The target was ribonuclease P protein component 4, from an unclassified Candidatus Micrarchaeota archaeon.

Target sequence: MQKRRDSKITIVVRERVEILLSEAHKIAKSNLVRAKRYIKLARRLAEKYRVRFTRVQKMHFCKKCNTPFVPGHNVKIGFDLRAHQIIYECKNCRAVIKFPYKKRKLHKQ

Starting nanobody, numbered sequentially along its chain: DVQLQASGGGSVQAGGSLRLSCVASQNLGAINPMGWYRQVPGSQRERVALIIGDGKAYAGSVEGRFTISRDNAKNSIYLQMNNLKPEDSAVYYCRAETFRVYWGQGTQVTVSS

Predicted starting complex, target first:
């Protein structure tokens, strides 16, 4: 795949998105309403500037209700080994979200 | 940036046990995938165990003998390796995935007959 050259704006937007996801995660247990708002803002910012979330960033929140996921609290995480999928169940809205998991890659040192 | 420090390797006779540790330089959060990989010279690096939140998965060759665990207060994951076999000999690497992939420097495990 060809690498896309990032603009200065894209770099800043990625940093802002990362901060919003982190802040949402910090307050997810104590202030869910504000945590969801941070997730919503991160998604709107990413959409506006056409910045894609990475797979792991998508694992940080429920795409259906914007709940920041906190393992052991508001999400059940399991594995479907036959389908090579990670299964997330959001306890806030009951959505089931599946993430493909590829076999190990060769390590680059 | 995140740094991962792997330790706990060593030499042991077959049937023995070892416990590997991987300490992250900062809190990565349980939602971020972490795991253990191993490599024998001349071979591809293979996944041994994966932990995400409370979810755990193992390679078939180690299931029932190895246990991955996490201590969030210490920013650490562990691999308890029981009933070790000579084919478990390898360099073991810890891996963390946030928006970037981080690898530890590896720790050698040698199991003699």
């Amino acid at each position: 795949m060809q690498k896309r050259r990032d603009s200065k704006i894209t770099i800043v937007v990625r940093e802002r998105v990362e901060i919003l996801l982190s802040e949402a995660h910090k307050i997810a247990k104590s202030n869910l309403v504000r945590a969801k708002r941070y997730i919503k803002l991160a998604r709107r910012l990413a959409e506006k500037y056409r910045v894609r979330f990475t797979r792991v960033q998508k694992m940080h929140f429920c795409k259906k209700c914007n709940t920041p996921f906190v393992p052991g609290h508001n999400v059940k995480i399991g594995f479907d080994l036959r389908a090579h999928q990670i299964i997330y169940e959001c306890k806030n809205c009951r959505a089931v979200i599946k993430f493909p998991y590829k076999k190990r890659k060769l390590h680059k040192q | 940036d995140v740094q991962l420090q792997a330790s706990g390797g060593g030499s042991v006779q077959a049937g023995g046990s070892l416990r590997l540790s991987c300490v992250a330089s900062q809190n990565l959060g349980a939602i971020n995938p972490m795991g253990w990989y191993r490599q024998v010279p001349g071979s591809q690096r293979e996944r041994v165990a994966l932990i995400i939140g409370d979810g755990k998965a193992y390679a078939g060759s180690v299931e029932g003998r190895f246990t991955i665990s996490r201590d969030n207060a210490k920013n650490s994951i562990y691999l308890q390796m029981n009933n070790l076999k000579p084919e478990d000999s390898a360099v073991y690497y810890c891996r963390a995935e946030t928006f970037r992939v981080y690898w530890g420097q590896g720790t050698q495990v040698t199991v003699s007959s």

All structures and binding outcomes described here were computed, and none was measured.

Once I52V/G55A was introduced into the starting nanobody's CDR2, the predicted interaction strengthened, and this variant became the working design. Val52 kept isoleucine's contacts with target Ile77, Phe79 and Ile86, while Ala55 settled against Ile77 and Phe79, which glycine had only grazed. Binder Ile31 also gained a backbone hydrogen bond to target Tyr88, though Phe99 left target Glu18. Small nonpolar side chains plausibly suited these hydrophobic strands, but neither change was tested alone.

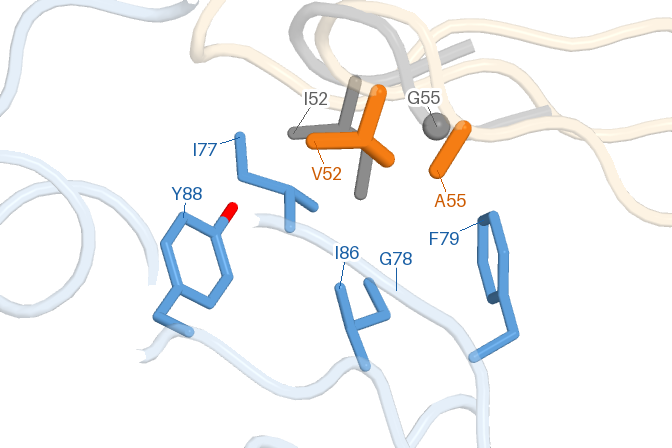
I52V/G55A beside target Ile77, Phe79 and Ile86, with old side chains gray, new ones orange and target residues blue. Dashes in these pictures mark polar contacts in a single prediction; the discussion ignores those that don't recur across predictions.

A single change was made to the working design, V52M, and the outcome was a steep decline in predicted binding. The binder could no longer be placed reliably. Methionine is hydrophobic too, but its longer, flexible chain may have fitted target Ile77, Phe79 and Ile86 less well than compact valine.

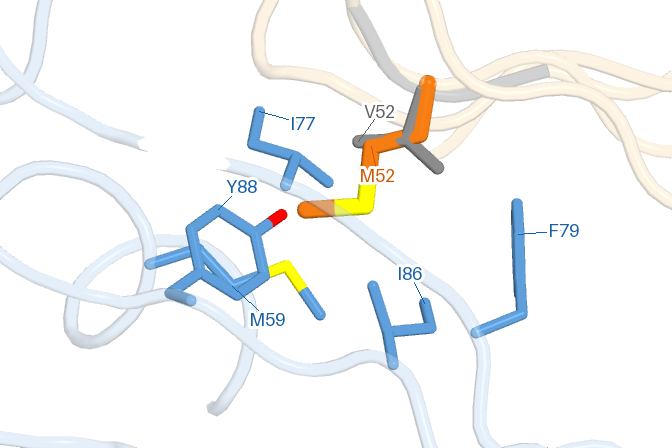
V52M laid onto the earlier pose, near target Ile77, Phe79 and Ile86.

The I31M/P33M/A55P/F99K variant was dropped, as it was predicted to bind far worse. No dependable complex emerged. It replaced Ile31 and Pro33 in CDR1, which had rested on target His60, Pro71 and Tyr88 and on Met59 and Ile86, respectively, along with Ala55 and the lightly engaged Phe99. Any of these could have been responsible.

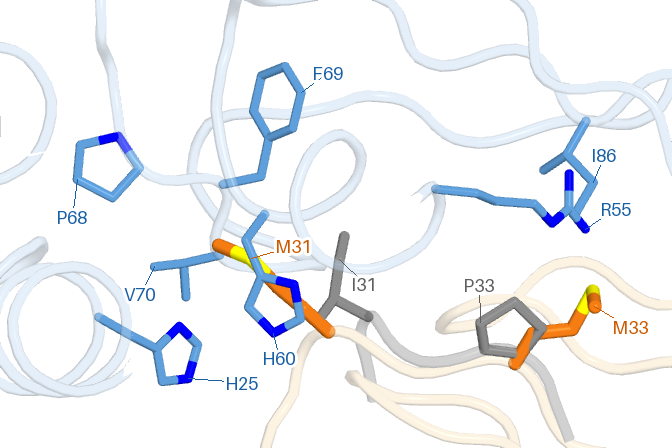
I31M/P33M laid onto the earlier pose, near target His60, Phe69 and Ile86.

With G29D in CDR1, the modelled interaction grew stronger, and this became the working design. Gly29 had made no lasting contact, whereas Asp29 lay against target His60. A short acidic side chain is a reasonable partner for histidine, which can donate a hydrogen bond or carry positive charge, though only packing appeared here.

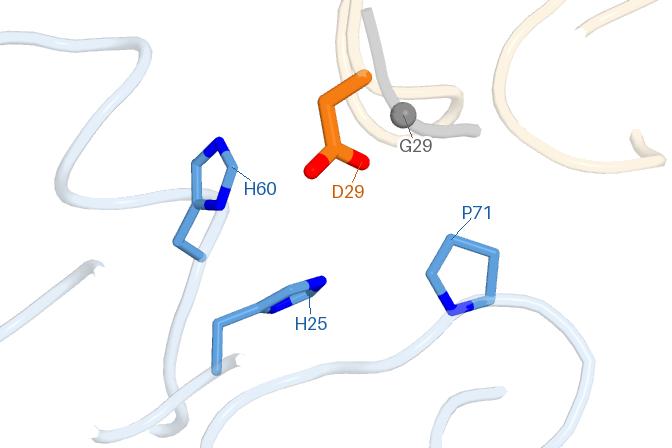
G29D beside target His25, His60 and Pro71.

The binder next received A30M/V52F, and predicted binding fell sharply, with no trustworthy placement. Ala30 had touched target Pro71, and Val52 the hydrophobic strands. A phenyl ring may have crowded position 52, consistent with the methionine result there, but A30M could also have contributed.

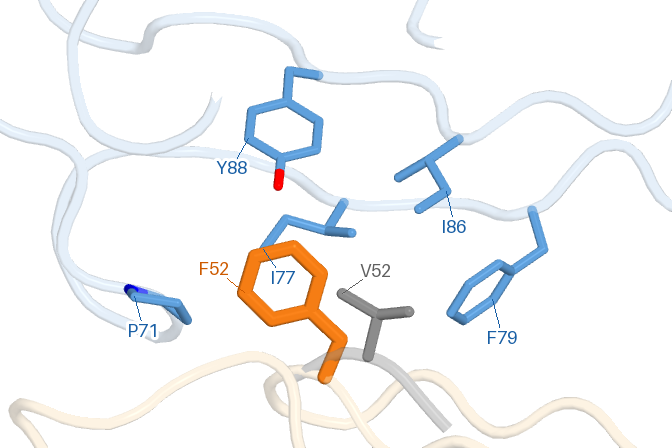
V52F beside target Ile77, Phe79, Ile86 and Tyr88.

The N32T/L50V/T98K/F99Y variant was predicted to bind worse and was set aside. In a shifted pose, Thr32 met target Val56 and Met59, Tyr99 traded Gln57 for Glu18 and Leu21, and Lys98 only skimmed the surface. The shorter Val50 kept target Phe79 but lost Tyr101, while binder Pro33 and Glu97 lost their packing on Ile86 and Arg55. The new contacts apparently did not repay those losses.

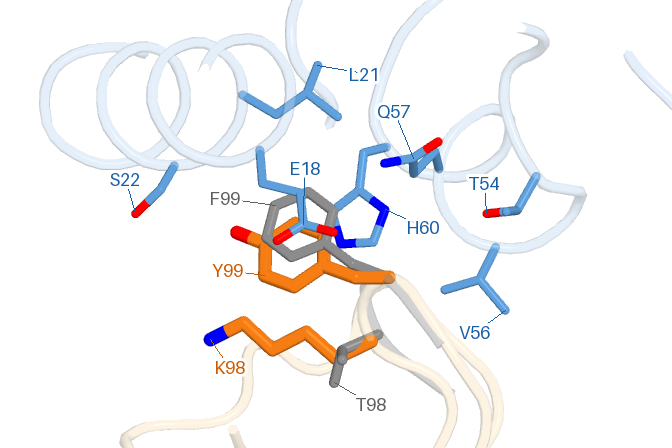
F99Y/T98K near target Glu18, Leu21 and Val56, with the old binder laid onto the new pose.

Once E97Q/T98S entered CDR3, the predicted interaction weakened greatly and the binder's position became uncertain. Glu97 had formed a salt bridge with target Arg55, whereas Thr98 had only brushed Val56. Glutamine keeps glutamate's shape without its charge, so losing the bridge was the likelier cause, although it was not isolated.

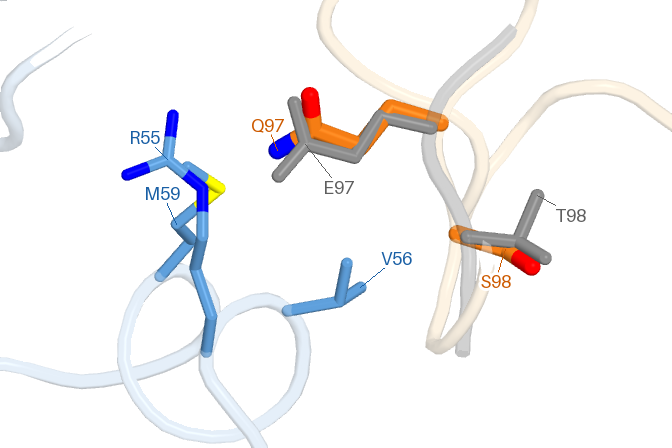
E97Q/T98S laid onto the earlier pose, near target Arg55 and Val56.

One change, P33L, brought a large decline in computed binding. Proline had nestled against target Met59 and Ile86, but leucine merely grazed Arg55. Despite some new contacts elsewhere, binder Ile31 lost its hydrogen bond to Tyr88, and binder Arg47 and Glu97 lost packing on Tyr101 and Arg55. Such scattered damage suggested that proline's rigid ring helped set the loop's shape.

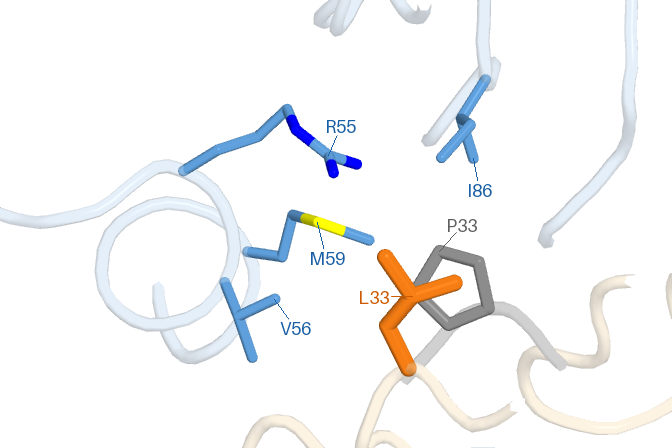
P33L beside target Arg55, Met59 and Ile86.

The D54W variant, altered in CDR2, was expected to bind far worse and was discarded. No credible pose was found. Asp54 had made no consistent contact with the target, so the contacts did not explain the result.

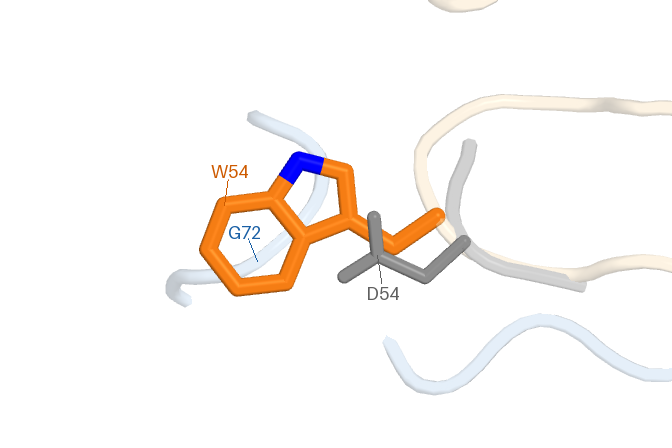
D54W beside target Gly72.

After N32D/L50V/V52I/F99L was introduced, the modelled interaction weakened severely, leaving no reliable complex. Ile52 had been accommodated in the starting design, making it a less likely cause. Shortening Leu50 may again have cost contact with target Tyr101, but the new charge at position 32 and the lost ring at 99 were also possibilities.

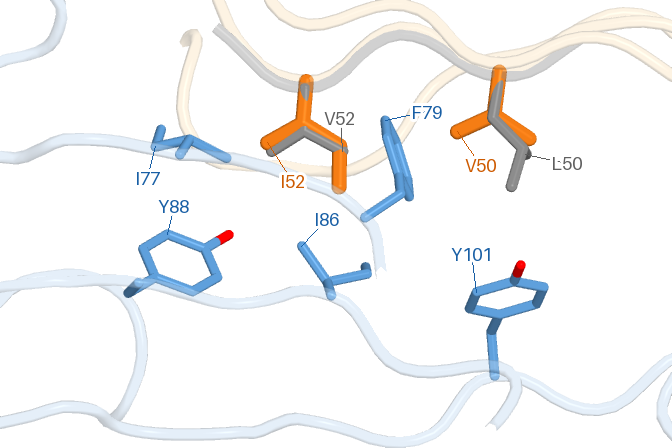
V52I/L50V laid onto the earlier pose, near target Phe79, Ile86 and Tyr101.

The next change was P33S, and the result was a steep drop in predicted binding, without a settled pose. Small, polar serine offered neither proline's backbone constraint nor its nonpolar surface for target Met59 and Ile86. Since greasy leucine had also fared badly, the ring itself probably mattered.

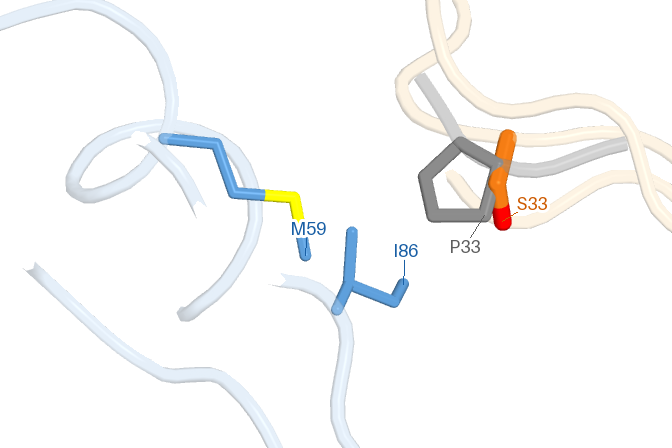
P33S laid onto the earlier pose, near target Met59 and Ile86.

The P33W/G53K variant was dropped, with far weaker predicted binding and no convincing placement. It removed the proline again and put a long, charged side chain where Gly53 had just skirted target Pro71 and Ile77. Losing proline could have sufficed, so little was learned about position 53.

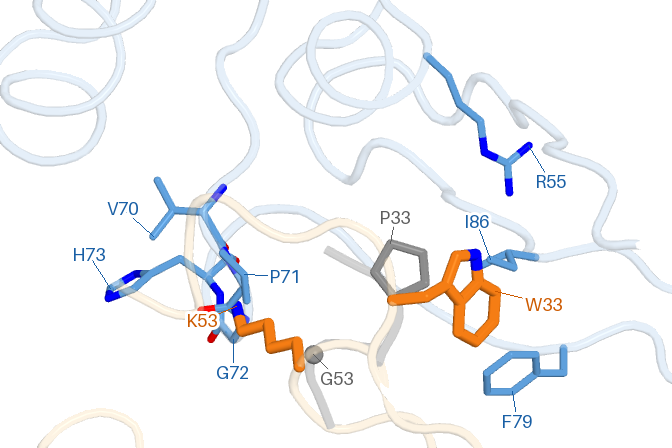
P33W/G53K laid onto the earlier pose, near target Arg55, Pro71 and Ile86.

Once I31F was made, the computed interaction weakened dramatically and the pose became unreliable. Ile31 had sat among target His60, Pro71 and Tyr88, with its backbone hydrogen-bonded to the tyrosine. Phenylalanine's broad, wholly nonpolar ring may have been a poor match for this partly polar site.

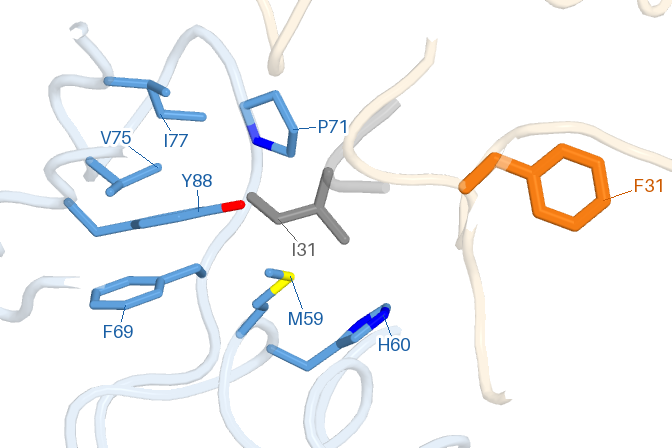
I31F laid onto the earlier pose, near target His60, Pro71 and Tyr88.

The binder was then given I31Y/N32Y/P33V/A57W, and predicted binding declined greatly. No dependable arrangement was found. Besides replacing Pro33 and putting large rings at 31 and 32, this swapped the small Ala57, which had rested on target Phe79, for tryptophan. Crowding was plausible, but no single change could be blamed.

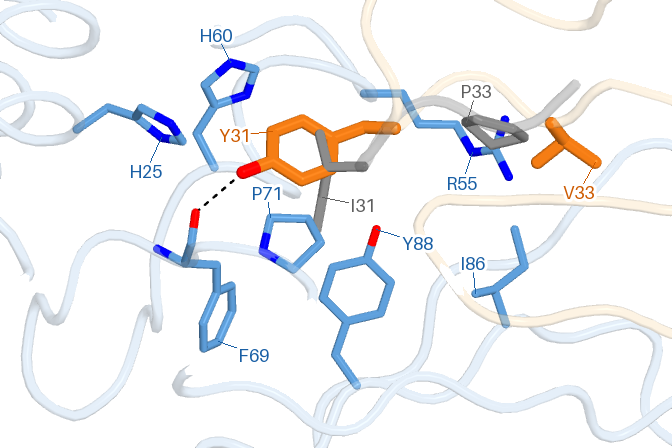
I31Y/P33V beside target His60, Pro71, Ile86 and Tyr88.

The E97W variant was predicted to bind far worse and was not kept. In a shifted pose, tryptophan still lay against target Arg55 but could not form glutamate's salt bridge. This single change supported the inference that position 97 needed negative charge as well as contact.

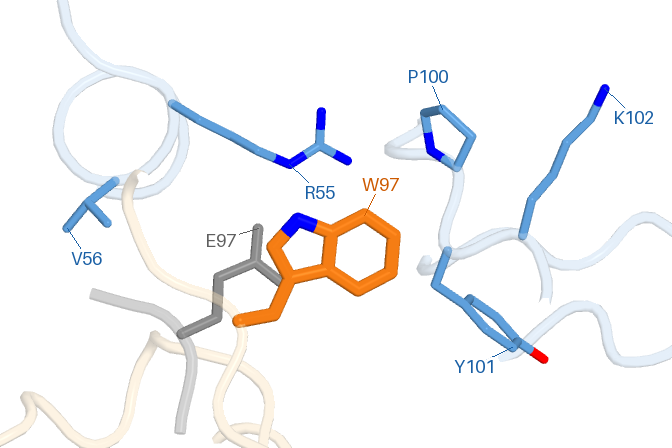
E97W beside target Arg55, Val56 and Tyr101.

When A30L/I31H/N32I/D54W was introduced, the predicted interaction strengthened, making this the working design. The pose shifted, and His31 kept isoleucine's neighbors while adding packing and hydrogen bonds to target Met59 and Phe69, the bonds reaching their backbones. It also hydrogen-bonded to Tyr88. A small ring with polar nitrogens could plausibly satisfy groups that phenylalanine could not.

Leu30 stayed on target Pro71, now joined by Trp54, and Ile32 packed against Val56, which asparagine had only brushed. Binder Asp29 gained a hydrogen bond to His60, Val52 reached Tyr88 and Glu97 reached Tyr101, although Pro33 left Met59. No change could be credited alone, and D54W, so damaging by itself, apparently depended on its companions.

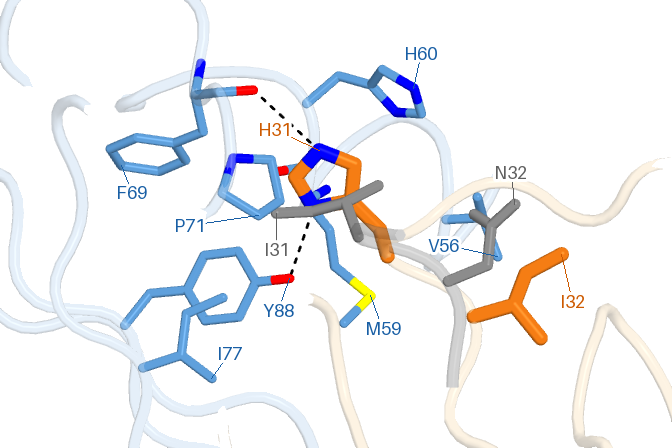
I31H/N32I beside target Val56, Met59, His60, Phe69 and Tyr88.

A further pair of changes, H31W/E97V, produced a large decline in modelled binding, with no secure placement. Tryptophan was probably too bulky to reproduce histidine's hydrogen bonds. Valine could supply neither Glu97's salt bridge to target Arg55 nor its hydrogen bond to the Lys102 backbone. Either loss might have been enough.

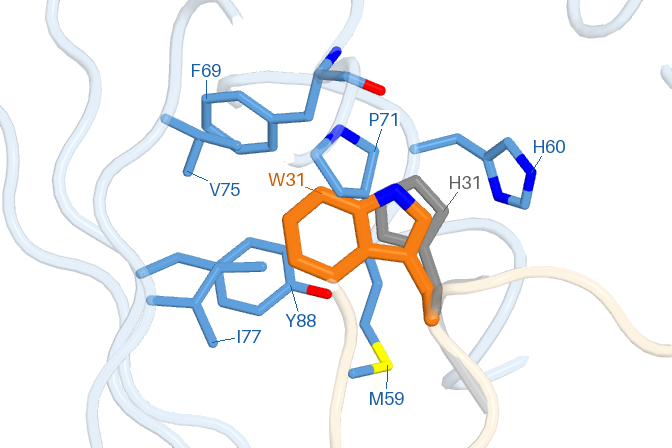
H31W laid onto the earlier pose, near target Met59, Phe69 and Tyr88.

The D29E/V101D variant was expected to bind worse and was dropped. Glu29 preserved the hydrogen bond to target His60, while binder position 101, in CDR3, exchanged packing on target Lys102 for a hydrogen bond to His107. Glutamate's extra flexibility or the lost packing may have cost something, but the contacts did not settle which.

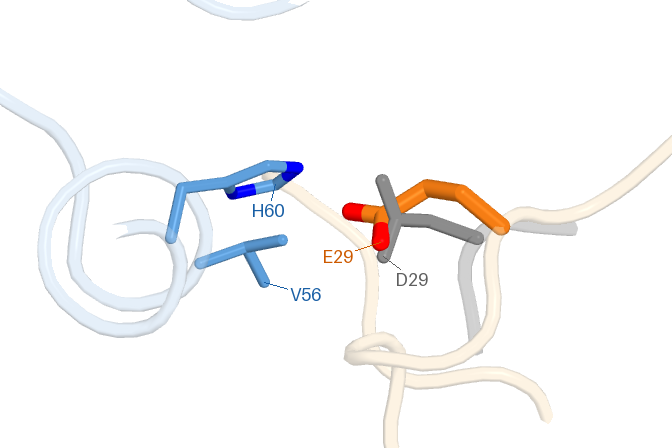
D29E beside target Val56 and His60.

Once L30Y/L50E/G53Y/V101Y was in place, the predicted interaction weakened greatly, and no credible complex remained. Glu50 put a charge where leucine had lain against target Phe79 and Tyr101, a likely penalty. Tyrosines might also have crowded target Pro71 at positions 30 and 53, or Lys102 at position 101.

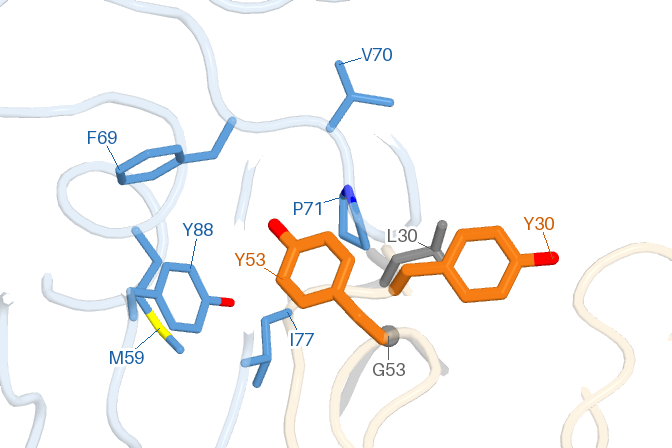
G53Y/L30Y laid onto the earlier pose, near target Phe69, Pro71 and Ile77.

The best design therefore carried G29D/A30L/I31H/N32I/I52V/D54W/G55A. It had a confidently modelled interface and was predicted to bind far better than the starting nanobody.

Final sequence: DVQLQASGGGSVQAGGSLRLSCVASQNLDLHIPMGWYRQVPGSQRERVALIVGWAKAYAGSVEGRFTISRDNAKNSIYLQMNNLKPEDSAVYYCRAETFRVYWGQGTQVTVSS

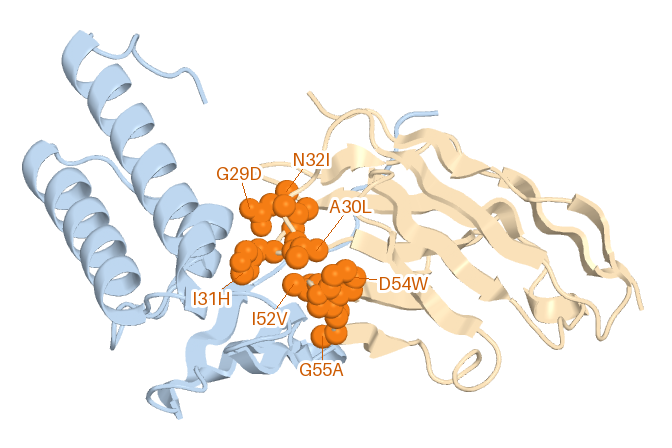
The final complex, with the target pale blue, the binder pale orange and side chains that differ from the start as orange spheres.

For this target, the predictions favored a CDR1 that combined polar contacts with a firm shape. Binder Asp29 paired with target His60, His31 hydrogen-bonded to Tyr88 and the Met59 and Phe69 backbones, and Pro33 rested on Arg55 and Ile86. Nonpolar Leu30 and Ile32 covered target Pro71 and Val56, with Trp54 favored only alongside the CDR1 changes that accompanied it.

Against the target's strands, around Ile77, Phe79 and Ile86, they favored modest hydrophobic side chains: Leu50, Val52, Ala55 and Ala57. In CDR3 they favored acidic Glu97 opposite target Arg55. Binder Arg95 and Val101 also met target Lys102, and framework Gln44 and Arg45 reached Arg104, though these contacts were never tested individually.

The predictions argued against replacing Pro33, removing the charge at 97, putting methionine or phenylalanine at 52, or placing a ring larger than histidine's at 31. More tentatively, since those changes always came with others, they also disfavored shortening Leu50 or making it acidic.